# Recognizing a charged helical face on a DUF7344 protein

The DUF7344 domain-containing protein from Natrialbaceae presents a largely helical site where acidic side chains lie among basic, polar and nonpolar ones. Charged groups are well served by water, so a binder that covers them must repay the lost solvation while also fitting their neighbours.

The target sequence is: MKNEIDDLSPLADAVSGRALDEWLGLLANREMQITLAYLYDHPKTTVNELATAIAGKTAAEEGRIAAESDYDDAYIYLYHSILPRLDDHELLEFDAEEQTVRDVDVPPAIYTVLGIGE

The starting binder is a nanobody (VHH): QVQLQESGGGLVQPGGSLRLSCAASGFTIGDKFMYWVRQAPEKGLEWVSTITAKRGKTYYKDSVKGRFTVSRDNAKNTLYLQMNSLKPEDAAQYYCATPKDSGGFDLYRGQGTQVTVSS

Residues are numbered sequentially along each chain, without an antibody numbering scheme. Every structure and outcome here reflects a computed prediction of the interface, not a laboratory measurement. Each variant carries substitutions in the binder and is compared with the working design, the best one so far.

## CDR2 and its neighbours around target D87

The first variant, K57Y, replaces a CDR2 lysine that lies against target D87 and forms a salt bridge with it. It is far inferior by the score. No reliable binding arrangement emerges, but a likely cause is that neutral tyrosine cannot complement the carboxylate's charge.

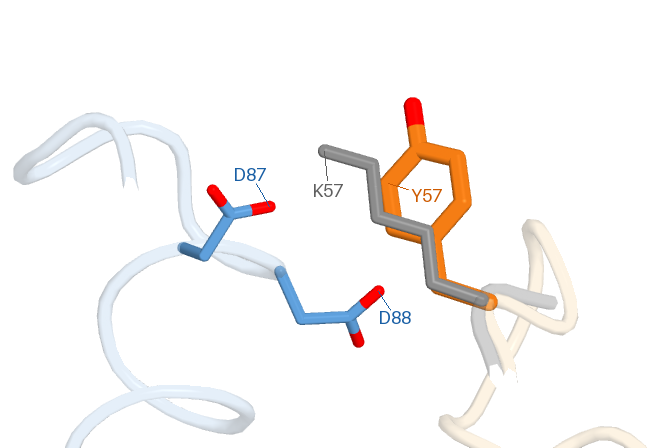
K57Y overlaid on the earlier pose near target D87 and D88, with the old side chain gray, the new one orange and target residues blue. In every panel, a dashed line is a polar contact in that particular model; the text goes by what most predictions agree on, which may be fewer bonds.

A53H/R55D changes an alanine that grazes target D88 and an arginine that pairs with target D87, hydrogen-bonds to its backbone and also contacts D88. Predicted affinity is much lower, and the binder's placement becomes uncertain. An aspartate facing acidic residues plausibly repels them, although the bulkier histidine may share the blame.

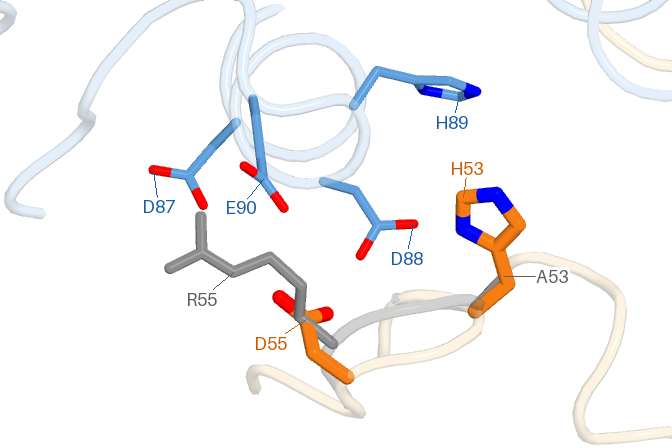
A53H/R55D overlaid on the earlier pose, with target D87, D88, H89 and E90.

Y59H/S102M alters a CDR2 tyrosine resting on target P84, F94 and A96, and a CDR3 serine whose backbone hydrogen-bonds to target R85. The pair is predicted to be very harmful. There is no dependable structure to inspect, and the two effects cannot be separated.

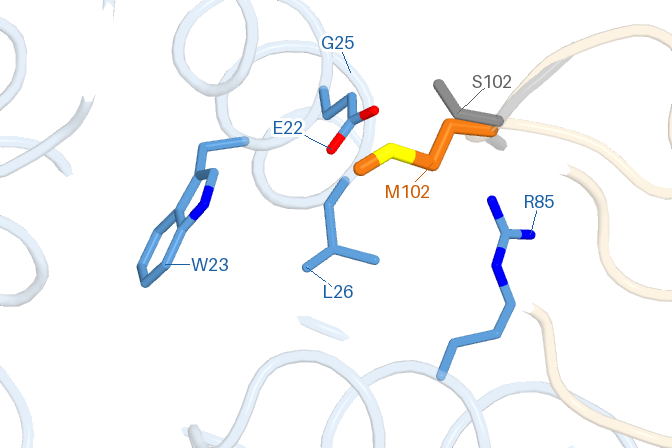
S102M overlaid on the earlier pose, near target E22, G25, L26 and R85.

Y59V changes only the tyrosine on that P84, F94 and A96 patch. By the score it is far inferior, with no well-defined complex. Valine is nonpolar but short, which suggests that the patch needs the reach and breadth of tyrosine's ring.

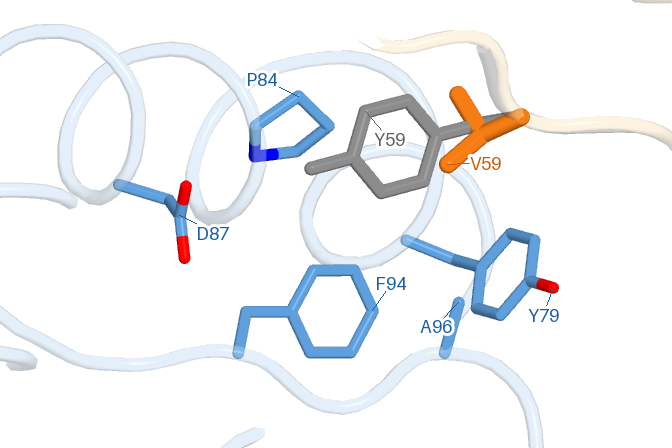
Y59V overlaid on the earlier pose, near target P84, F94 and A96.

R55N exchanges the arginine on target D87 and D88 for a neutral amide. Predicted affinity falls steeply, and the binder cannot be placed with confidence. Losing the long, positive side chain seems costly even without adding a negative charge. The starting nanobody remains the working design.

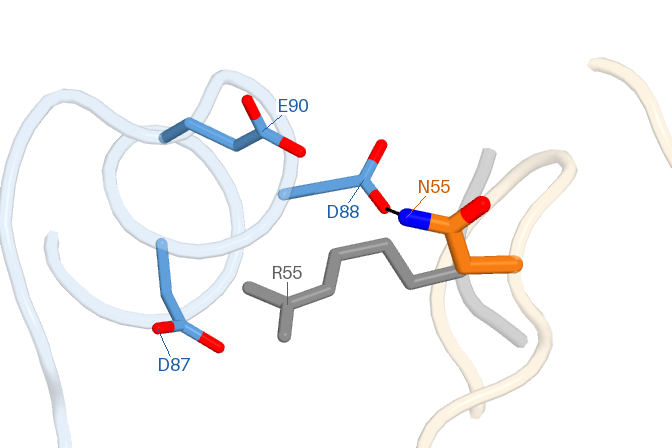
R55N beside target D87, D88 and E90.

## The helical surface at target P84, R85 and D88

T52S removes a methyl group from a CDR2 threonine that touches target P84 and D88 and hydrogen-bonds to the latter. The variant is superior by the score and becomes the working design. Serine keeps both interactions with D88 but gives up P84. The hydroxyl appears sufficient here, though the contacts do not explain the gain.

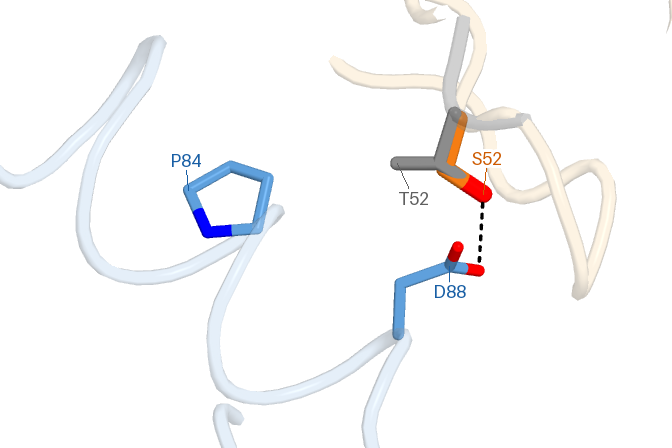
T52S beside target P84 and D88.

In CDR1, F33M replaces a ring lying across target P84, R85 and D88. The substitution is predicted to be helpful and is carried forward. Methionine retains P84 and R85 but leaves D88, which gains a hydrogen bond from the backbone of binder A53. A flexible chain may give CDR2 more room to settle around the carboxylate.

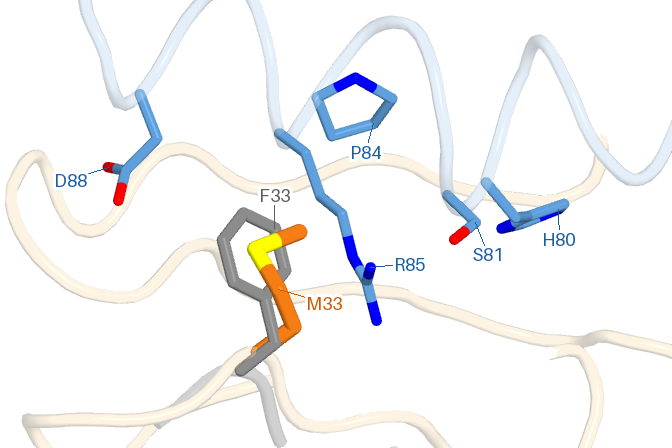
F33M among target H80, S81, P84, R85 and D88.

S52T/P99E restores threonine at the position bonded to target D88 and replaces a CDR3 proline that leans on target R85. Predicted affinity is higher, so both substitutions enter the working design. T52 regains target P84, E99 adds a salt bridge while still resting against R85, and binder F105 reaches target L26. The charge pair is an attractive explanation, but neither substitution is tested alone in this background.

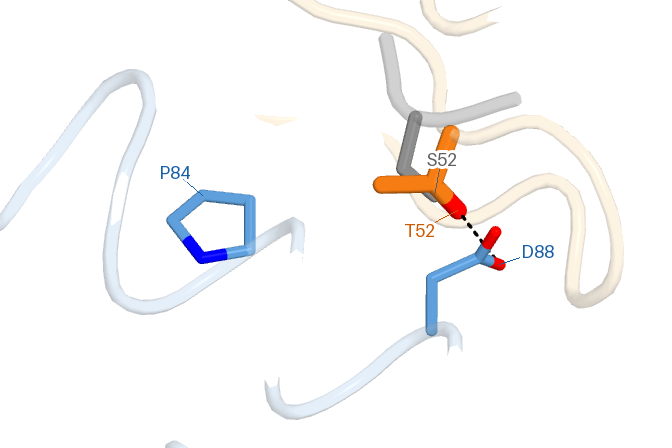
S52T beside target P84 and D88.

## The CDR2 tip and the acidic rim

K54R changes a lysine that, in the working design, lies against target D88 and hydrogen-bonds to it through the backbone. Predicted affinity is essentially unchanged, and lysine stays. Arginine preserves those contacts and forms a salt bridge with target E22, whose benefit may be offset by the cost of shedding water.

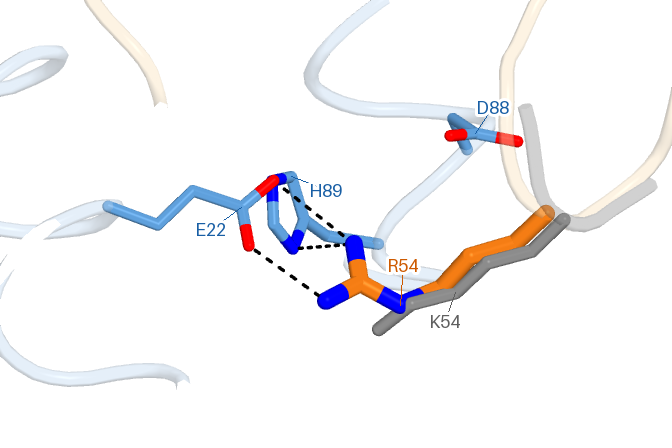
K54R with target E22, D88 and H89.

R55G removes a side chain that now forms salt bridges with target D87 and E93, bonds to the D87 backbone and covers D87 and D88. The result is inferior by the score. Only the backbone hydrogen bond to D88 survives, and binder F105 loses target L26 and S81. As with asparagine, the missing charge and reach probably account for the decline.

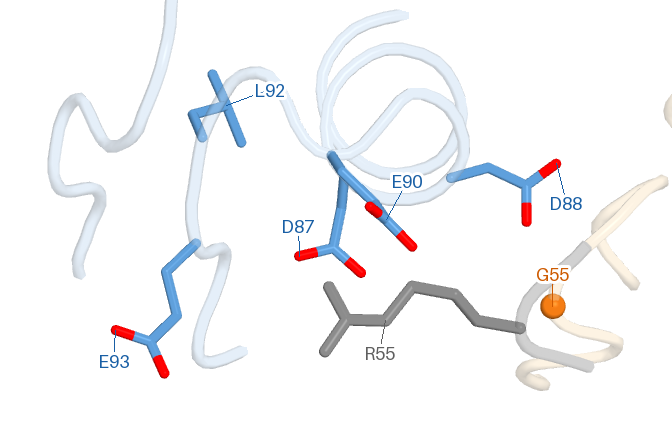
R55G near target D87, D88 and E93.

R55S/K57S replaces both binder residues that pair with target D87 and E93. This is predicted to be very harmful. S55 hydrogen-bonds to target D88 through backbone and side chain, S57 finds no lasting partner, and F105 again loses L26 and S81. Small neutral donors seem a poor substitute for positive charge along this rim.

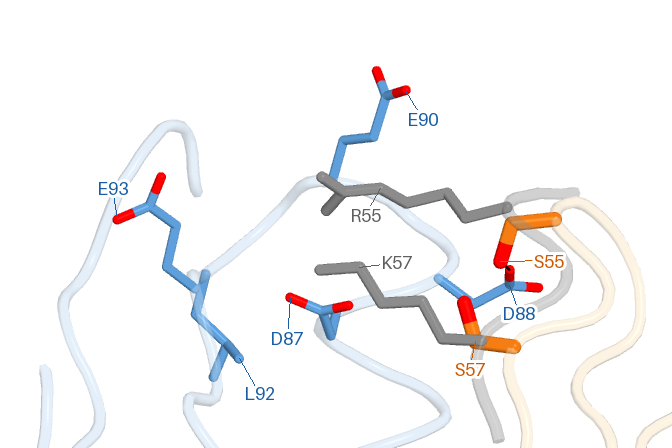
R55S/K57S near target D87, D88 and E93.

A53S adds a hydroxyl to a residue whose backbone bonds to target D88. It is predicted to be harmless but brings no gain, so alanine is retained. The backbone bond persists, while binder F105 loses target S81. A main-chain contact presumably works with either small side chain.

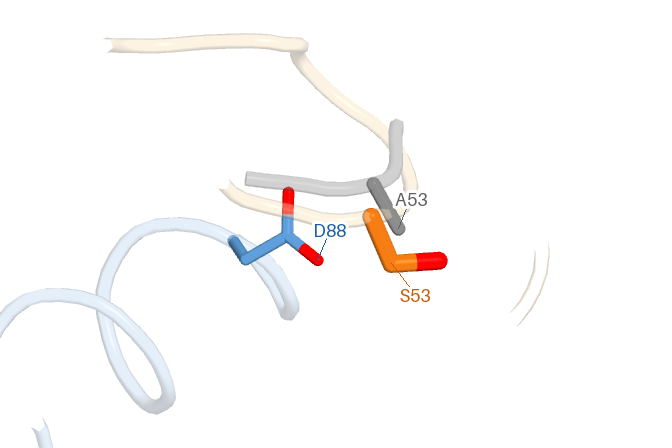
A53S beside target D88.

## Polar partners along the helix from target S81 to D88

E99Y replaces the CDR3 glutamate paired with target R85. Predicted affinity is lower, and glutamate is kept. Tyrosine instead touches and hydrogen-bonds to target S81, while binder F105 loses target S81 and I82. The new bond apparently fails to repay the lost salt bridge and packing.

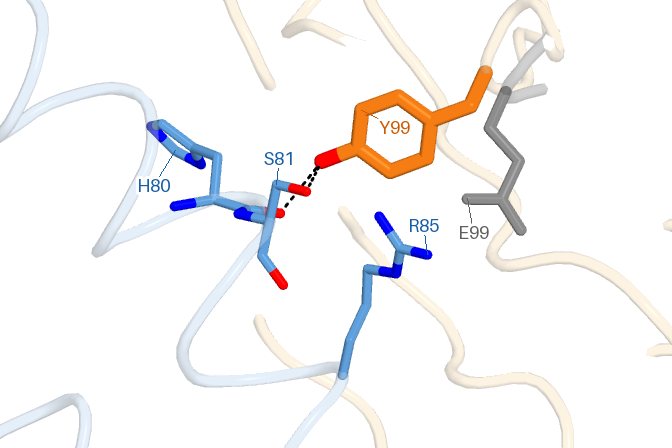
E99Y with target H80, S81 and R85, the old binder overlaid on the new pose.

T52M puts methionine in place of the threonine that touches target P84 and bonds to D88. The variant is far inferior by the score and yields no trustworthy arrangement. Threonine and serine both offer a hydroxyl in little space, whereas methionine has none and is probably too large.

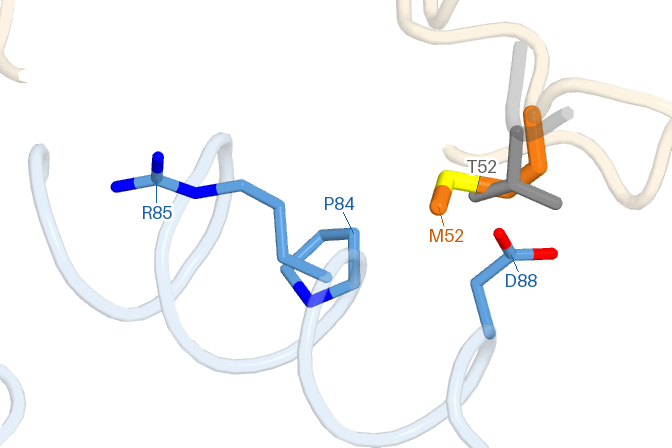
T52M with target P84, R85 and D88.

T52S/K54G trims that same threonine together with the lysine lying against target D88. The combination is predicted to be harmful and is set aside. S52 holds D88 but loses P84, and G54 keeps only its backbone bond to D88. Because T52S is favorable earlier, suspicion falls on glycine's flexibility and lost packing, although the background has changed and neither substitution is isolated here.

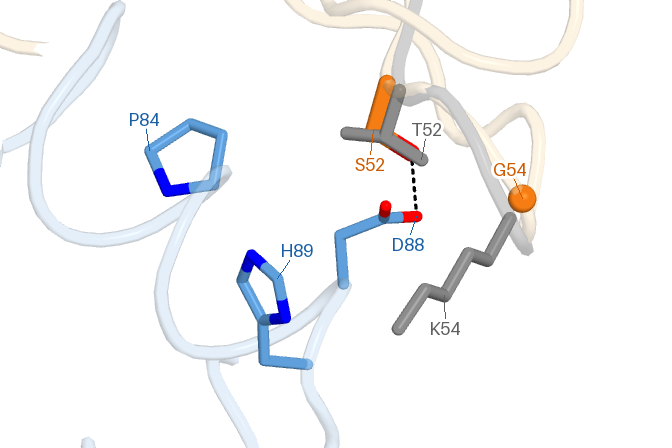
T52S/K54G with target P84, D88 and H89.

Y35N shortens a CDR1 residue that hydrogen-bonds to target S81 and R85. By the score, it is inferior to the working design. Asparagine only brushes target H80, and the binder shifts: its M33 trades target P84 for S81, its E99 bonds to S81, and its F105 loses target L26 and N29. Tyrosine's reach may help fix the binder's position along the helix.

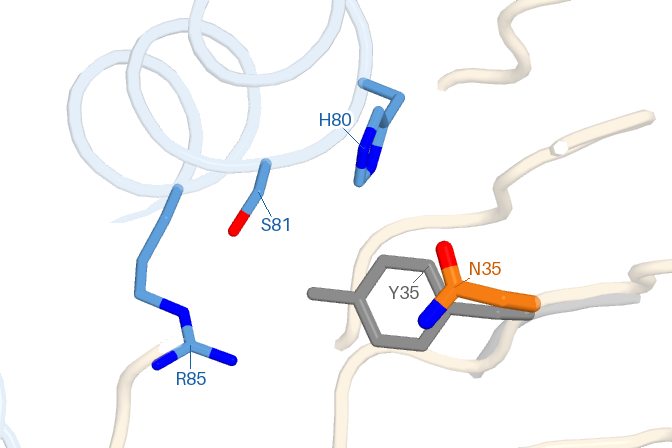
Y35N with target H80, S81 and R85.

Y35P substitutes proline for the same tyrosine bonded to target S81 and R85. Predicted affinity is much lower, and no convincing complex forms. Proline cannot supply those hydrogen bonds and may also distort the local backbone.

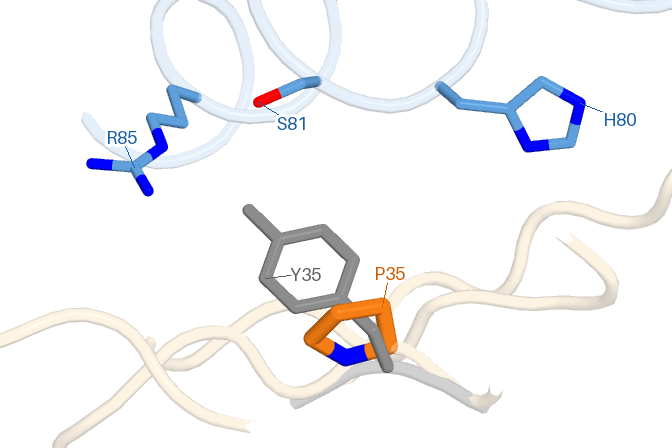
Y35P overlaid on the earlier pose, with target H80, S81 and R85.

## The interface as a whole

The best design is the one produced by S52T/P99E. Since position 52 returns to threonine, it differs from the start only by F33M/P99E. It is far superior to the starting nanobody by the score, and its interface is predicted with confidence.

Its sequence is: QVQLQESGGGLVQPGGSLRLSCAASGFTIGDKMMYWVRQAPEKGLEWVSTITAKRGKTYYKDSVKGRFTVSRDNAKNTLYLQMNSLKPEDAAQYYCATEKDSGGFDLYRGQGTQVTVSS

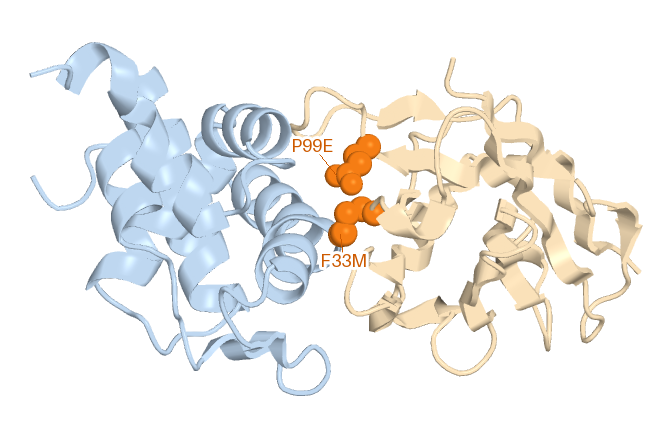
The final complex, with the target pale blue, the binder pale orange and the changed side chains M33 and E99 as orange spheres.

The predictions favor a binder that matches charge locally. Long, positive side chains at binder positions 55 and 57 meet target D87 and E93, while glutamate at 99 meets target R85. Target D88 is best served by a small hydroxyl-bearing residue at binder position 52 and by the backbone of positions 53 to 55. Alanine or serine suits 53, and lysine or arginine suits 54.

Around these polar contacts, the favored binder places flexible M33 on target P84 and R85, the long Y35 within bonding reach of target S81 and R85, and the Y59 ring on target P84, F94 and A96. Binder W47 and T50 engage target H80, and binder F105 covers a broad patch including target L26, Y77 and I82, although no variant tests these positions.

The predictions argue against removing the positive charges at 55 and 57, putting a bulky nonpolar residue at 52, exchanging E99 for tyrosine, or shrinking the tyrosines at 35 and 59.